Side-chain swaps in a minibinder against a Clostridium DUF2383 protein

The binder covers a largely helical surface of a DUF2383 domain-containing protein from Clostridium, where exposed hydrophobic side chains and glycines lie among lysines and an arginine. All structures and outcomes here come from computation, and none has been measured experimentally.

Target sequence: MNKNKNKKKTAAIKNKTANNSTNSSKLNENLKNSSIKELNAILKGEYMAIDAYKKYINNISDKNAKTELQKIQDEHKNEVQILSKRIQQLGGTAKQSPGILGKVAETISSVKDLGNKKPSTFVKNALTGETRGVKLVSEMVKGDLDSQSMNLVNTMLNQDKAHINTLSGLATSLDNVEK

Starting binder: MTLKEIIRKAIEKGAKEEGVTLSEKKIQFLTDALADGGAVKMDSSGRSSKLDYAEAWELELQID

Modelled complex:
């Protein structure tokens, strides 16, 4: 009598433990799908930033400012690689372009007046873009991201805040010289 | 060509390049938002001007 009761209890415990492990893995599927969506939204913004920096770099006349913009653009390119890898780890498909409106911006943009702008104008445009980007991503991460994806996005936000500080100082320095 | 016609054609081209089919309602919404919101402007010669990339990103987030 006690032998059969102990065998049933042991089997029930074993099944419950295995089922709990399987359920825990599957309960994160909705979070994975949310993370893929949010990370791809951020990734589109990174592609847009890279395209914006390309225009600034190609048209800015100040060599030091150009070098600093190139460094920041390279950091955004690295962020694209990190986001793309994380999306793939989650089983998603990483976007490889700035999306529809990023391509609209490329199609519509005219370069005819870019060559006549002061270097500080390009730096201030970059500063505005980085500031708005940090605000948008900060609102997005209040949503549903898995913990590893949240950590990656927070690291990227800290890098983007550092870009804001660099661009602010550069814009002030250029304003003073351009007077 | 009007500003909205230029913007609409750019949206159609962008959607094609992305392999995305947009409903006519979504195309019209995006066209109106870009033109009426001032994100795309026309110079005096009738050529398109700048698009604010951060504003474009905000609108892109609303497509999904």

The 64-residue binder meets this surface mainly through its first and third helices and two strands. Target residues are always marked as such, and all others belong to the binder. Each mutant is built on, and compared with, the best design so far.

Q: What do S49T and L51V, both in the second strand, do to the starting design?

A: The pair is predicted to be beneficial and is carried forward. Ser49 only grazes the target, whereas Thr49 packs against target Ile108 and hydrogen-bonds to its backbone. Val51 keeps target Ala105 and trades target Val104 for Ile108, while Tyr53 gains a hydrogen bond to target Ser109. Both new residues are beta-branched, which suits a strand, but their contributions cannot be separated.

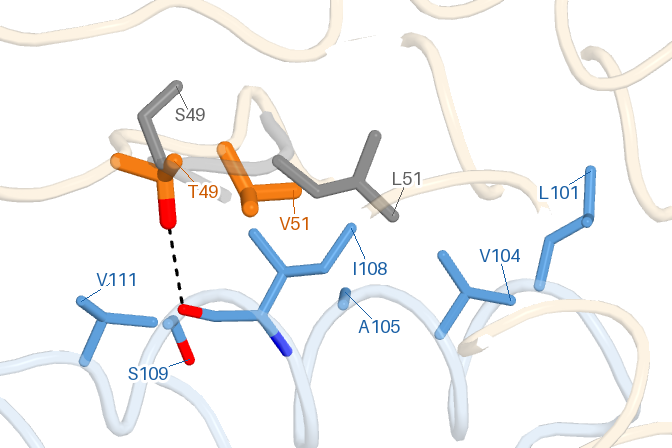
L51V and S49T near target Val104, Ala105 and Ile108, with old side chains gray, new ones orange and target residues blue. Only one of the repeated predictions is pictured each time, with dashes for its possible hydrogen bonds; some don't hold up in repeat predictions, and the text doesn't count them.

Q: How does S48V, in the loop before that strand, fare?

A: It outperforms in silico and is kept. Ser48 lies against target Asp113, while Val48 rests on target Ile108, a natural partner for a nonpolar side chain. Ala56 also reaches target Leu101, and Glu58 forms a salt bridge with target Arg132. These gains apparently outweigh losses that include Thr49's contacts with target Ile108.

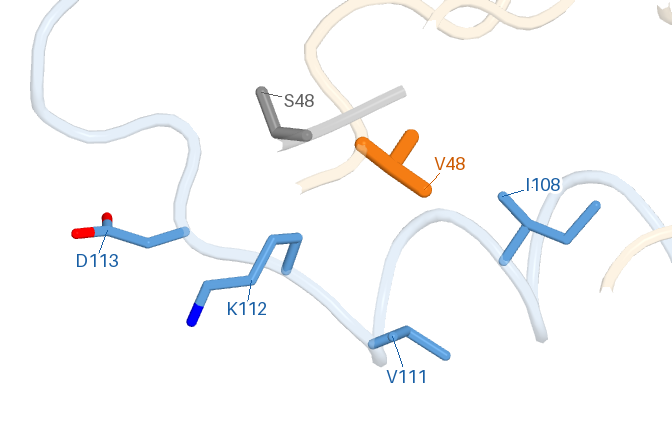
S48V beside target Ile108, Lys112 and Asp113.

Q: What about K50H in the second strand with E58K in the third helix?

A: The predicted effect is neutral, so neither is adopted. Position 50 has no lasting target contact as lysine or histidine. Lys58 gives up the salt bridge to target Arg132 but still leans on target Leu136, suggesting that this bridge is dispensable.

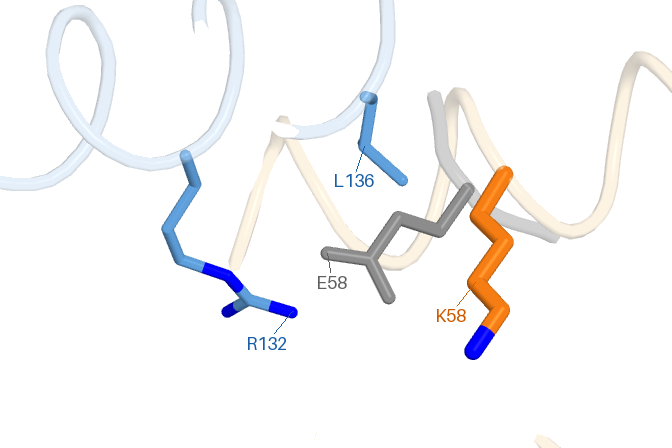
E58K beside target Arg132 and Leu136.

Q: Suppose K50H is paired with E60Q, in the third helix?

A: This mutant is expected to be a weaker binder and is set aside. His50 again finds no steady partner. Gln60 preserves the hydrogen bonds to the backbone of target Ile100 and Leu101 but, being uncharged, loses the salt bridge to target Lys44. Ile63 also leaves target Ile100. No single change can be blamed.

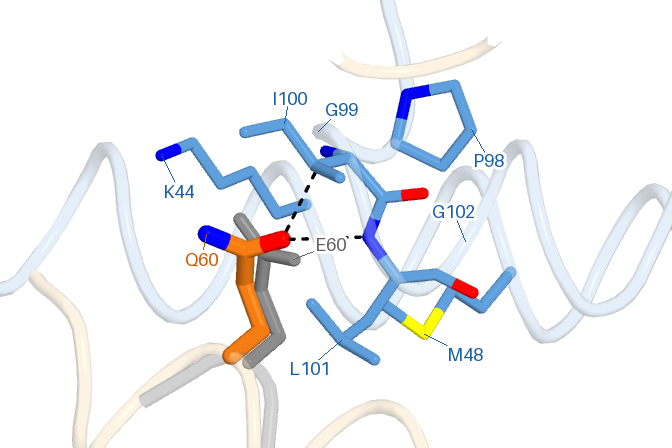
E60Q among target Lys44, Met48, Ile100 and Leu101.

Q: What does A54V do in the third helix?

A: It is predicted to be neutral and is not kept. Val54 touches target Arg132, as alanine does, and also reaches target Gly129, but the Glu58 salt bridge disappears. The small gain and loss may cancel.

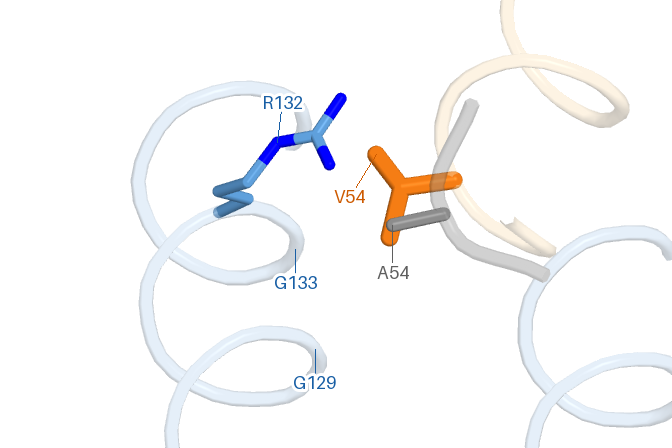
A54V beside target Gly129 and Arg132.

Q: What follows from E18I in the first helix, L22I in the next loop and L61A in the third helix?

A: The predicted effect is strongly negative, and no reliable complex emerges. Isoleucine cannot reproduce Glu18's hydrogen bond to target Ser97 or its salt bridge to target Lys103. Leu22 normally covers target Ile100, and Leu61 covers target Ala41 and Met140, which alanine may be too short to reach. Any of the three could contribute.

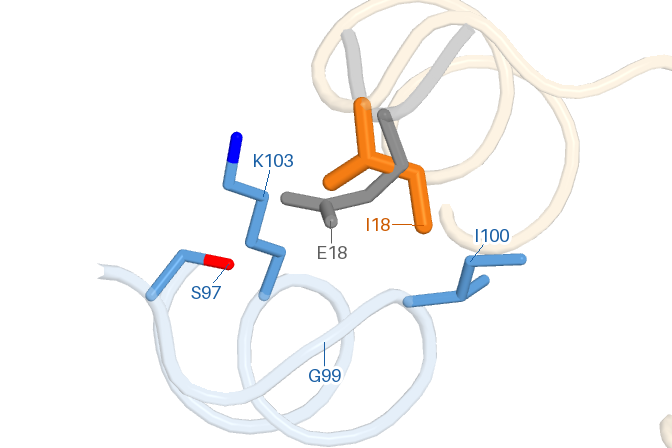
E18I, overlaid on the earlier pose, near target Ser97, Ile100 and Lys103.

Q: How do I6L, F29Y and A54V, one in each helix, work together?

A: The mutant outperforms in silico, and all three swaps are retained. Leu6 meets target Ile108 just as isoleucine does, position 29 has no steady contact either way, and Val54 stays on target Arg132 while the Glu58 bridge goes. The contacts do not explain the gain. Since A54V alone is neutral, the other two swaps or the combination may be responsible.

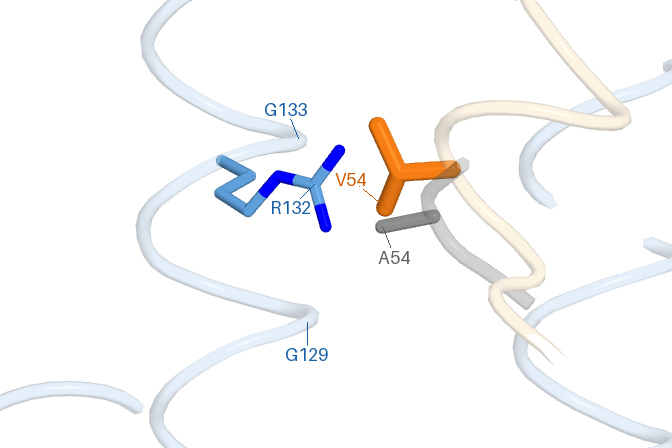
A54V near target Gly129, Arg132 and Gly133.

Q: What happens with D52L, in the loop leading into the third helix?

A: It is predicted to be strongly deleterious. Asp52 forms a salt bridge with target Arg132, whereas leucine finds nothing to hold. Val51 also loses target Ile108, and Trp57 loses its packing on target Ala41. Glu58 pairs with the arginine instead without rescuing the design, so the placement of the charge seems to matter. Aspartate may also help by capping the helix.

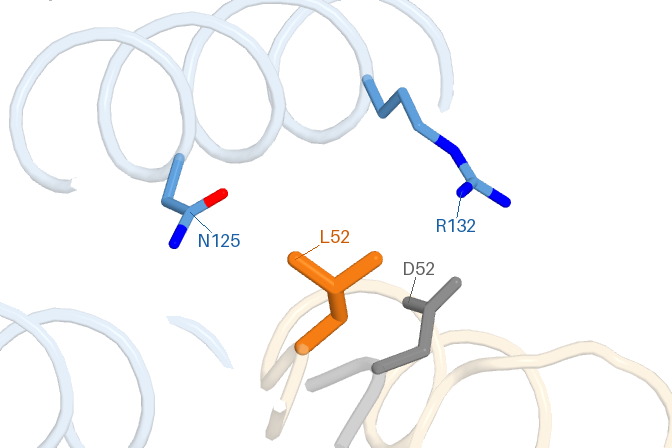
D52L near target Asn125 and Arg132.

Q: How does the first helix respond to L6F and A10G?

A: The pair underperforms in silico. Phe6 keeps target Ile108 and adds target Val111, but Gly10 only brushes the surface where alanine nestles against target Val104, Thr107 and Ile108. Glu18 also loses its salt bridge to target Lys103. Glycine removes a methyl group and tends to loosen helices, though the aromatic ring may share the blame.

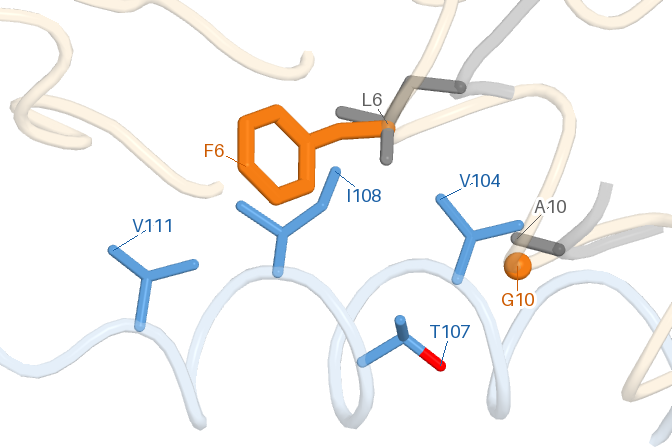
A10G and L6F facing target Val104, Thr107, Ile108 and Val111.

Q: And A10V combined with T49D and the third-helix swap A56K?

A: A much weaker binder is expected, with no trustworthy pose. Valine may crowd Ala10's close fit, and Lys56 brings a long, charged chain where alanine touches target Leu101. Aspartate could disturb the strand where Thr49 now makes a backbone hydrogen bond to target Lys112. These possibilities remain unresolved.

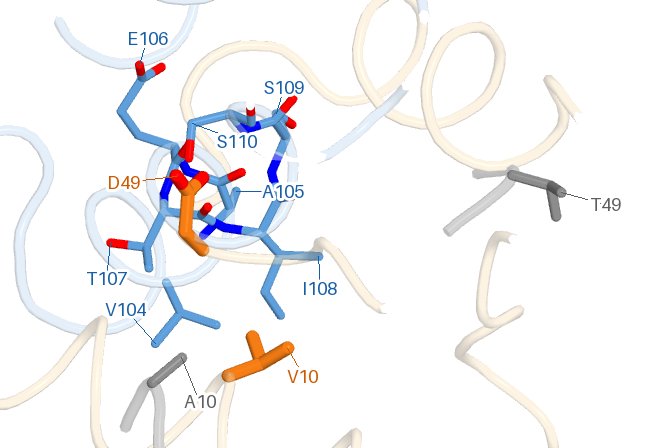
A10V and T49D, overlaid on the earlier pose, along target Val104 to Ser110.

Q: What does L6Y do alone?

A: Its predicted effect is negative. Tyrosine contacts target Ile108 as leucine does, so the contacts offer no explanation. Taken with the Phe6 mutant, it hints that an aliphatic side chain fits better here than a ring.

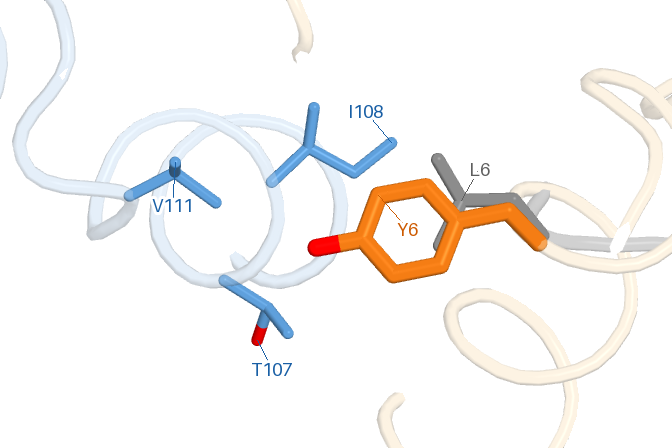
L6Y beside target Thr107, Ile108 and Val111.

Q: What is the effect of E18S?

A: It underperforms badly in silico. Glu18 lies across target Gly99 and Ile100, hydrogen-bonds to target Ser97 and pairs with target Lys103. Serine manages only a hydrogen bond to that lysine, and neighboring Glu17 loses its own salt bridge to it. Both the reach and the charge of glutamate probably count.

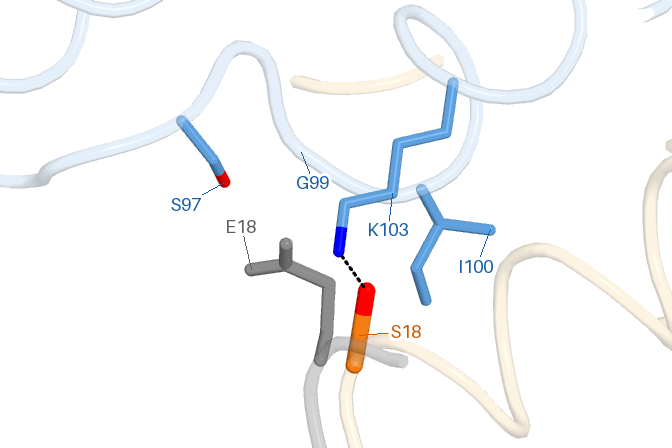
E18S among target Ser97, Gly99, Ile100 and Lys103.

Q: What comes of V51L and V54S together with I63Y, at the end of the third helix?

A: The trio is predicted to be highly deleterious. Leu51 keeps valine's contacts and adds target Ser109, and Ser54 still touches target Arg132. Tyr63, however, abandons the contacts that isoleucine makes with target Ile100 and Leu101, and Leu59 slips off that leucine too. Lost hydrophobic cover is a plausible cause, although no swap is isolated.

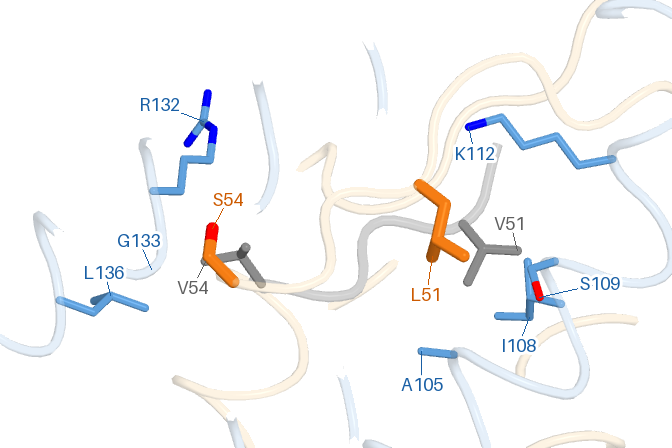
V51L and V54S near target Ala105, Ile108, Ser109 and Arg132.

Q: How do L22T and E60D fare?

A: This mutant is expected to bind far more weakly. Thr22 no longer reaches target Ile100, and Ile63 leaves it as well. Asp60 retains the salt bridge to target Lys44 but, one carbon shorter, loses the hydrogen bonds to the backbone of target Ile100 and Leu101. Keeping the charge is apparently not enough to offset these combined losses.

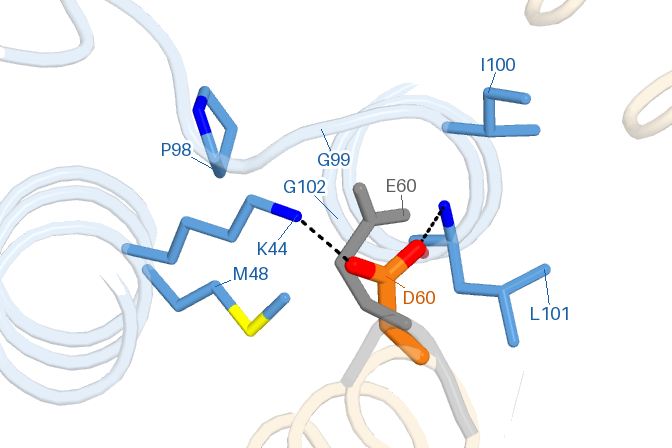
E60D near target Lys44, Ile100 and Leu101.

Q: What about L22A and E60P, with L30F in the second helix?

A: The predicted effect is severely negative, and the binder has no dependable placement. Alanine shortens the side chain covering target Ile100, and phenylalanine adds bulk where Leu30 meets target Leu101. Proline cannot supply Glu60's side-chain hydrogen bonds and may distort the helix. Each is a possible cause.

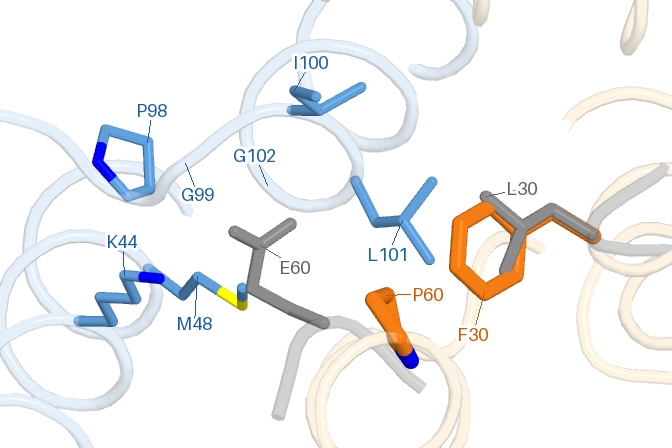
E60P and L30F, overlaid on the earlier pose, near target Met48, Ile100 and Leu101.

Q: What does E60Q do by itself?

A: It is predicted to be beneficial and joins the best design so far. Gln60 gives up target Lys44 and Met48 but keeps both hydrogen bonds to the target backbone and packs against target Leu101, which Leu34 now also touches. A neutral amide of glutamate's length may suit this partly nonpolar site. The earlier pairing with K50H underperforms, so the benefit seems to depend on the surrounding sequence.

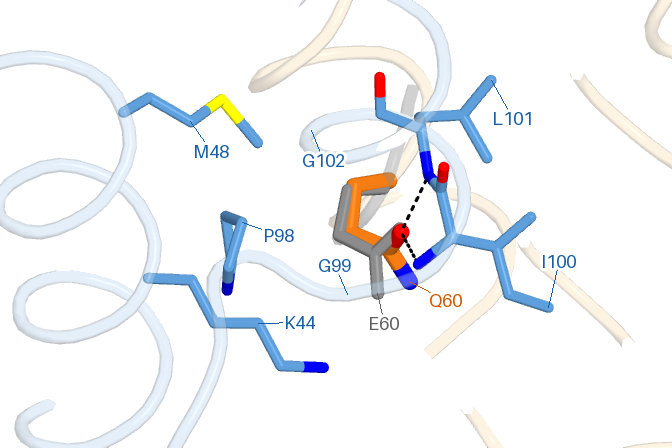
E60Q near target Lys44, Gly99, Ile100 and Leu101.

Q: What happens when K50I is combined with E55R and L59T in the third helix?

A: The mutant underperforms by a wide margin in silico. Ile50 gains contact with target Ala105, but Arg55 places a positive charge near target Arg132, and Thr59 loses leucine's hold on target Leu101. The salt bridges from Glu18 to target Lys103 and from Arg47 to target Asp113 also break. Repulsion and lost packing may both contribute.

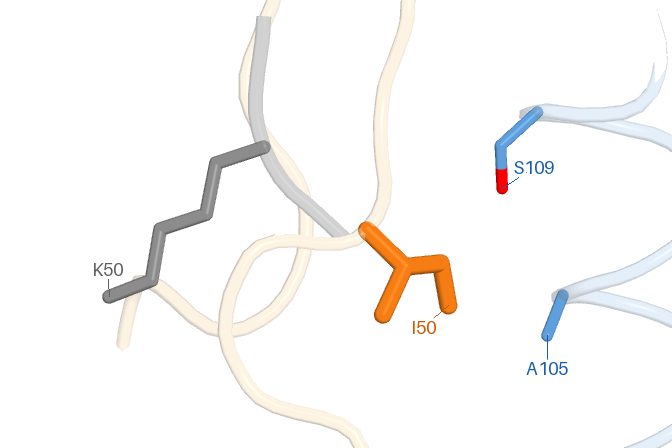
K50I near target Ala105 and Ser109, with the old binder overlaid on the new pose.

Q: How does E55Q fare?

A: A weaker binder is expected, and Glu55 stays. Both side chains only skim target Arg132, so direct contacts do not account for the change. A longer-range attraction between glutamate and arginine would fit both this result and the Arg55 mutant.

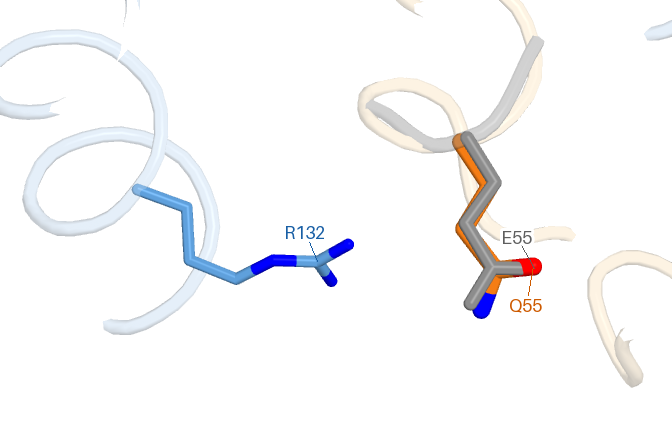
E55Q beside target Arg132.

The best design overall carries I6L, F29Y, S48V, S49T, L51V, A54V and E60Q. It far outperforms the start in silico, and its interface is predicted with confidence.

Final binder: MTLKELIRKAIEKGAKEEGVTLSEKKIQYLTDALADGGAVKMDSSGRVTKVDYVEAWELQLQID

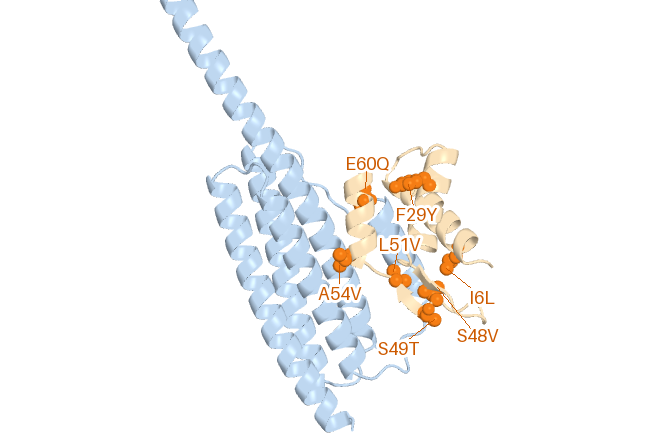
The final complex, with the target pale blue, the binder pale orange and side chains that differ from the start as orange spheres.

The predictions favor aliphatic cover for the target's hydrophobic ridge: Leu6, Ala10, Val48 and Val51 around target Ile108, and Leu22, Leu30, Leu59 and Ile63 around target Ile100 and Leu101, though most of these are tested only in combination. Thr49 bonds to the target backbone, while Tyr53 and Trp57, never swapped, lie against target Met48 and its neighbors.

They also favor Glu18 facing target Lys103, Asp52 and Glu55 near target Arg132, and a side chain at position 60 long enough to hydrogen-bond to the target backbone, with glutamine preferred in the final sequence. They argue against removing those three acids or placing an aromatic ring at position 6 and, less directly, against resizing Ala10, shortening Leu22 or Leu59, or putting a positive charge at position 55.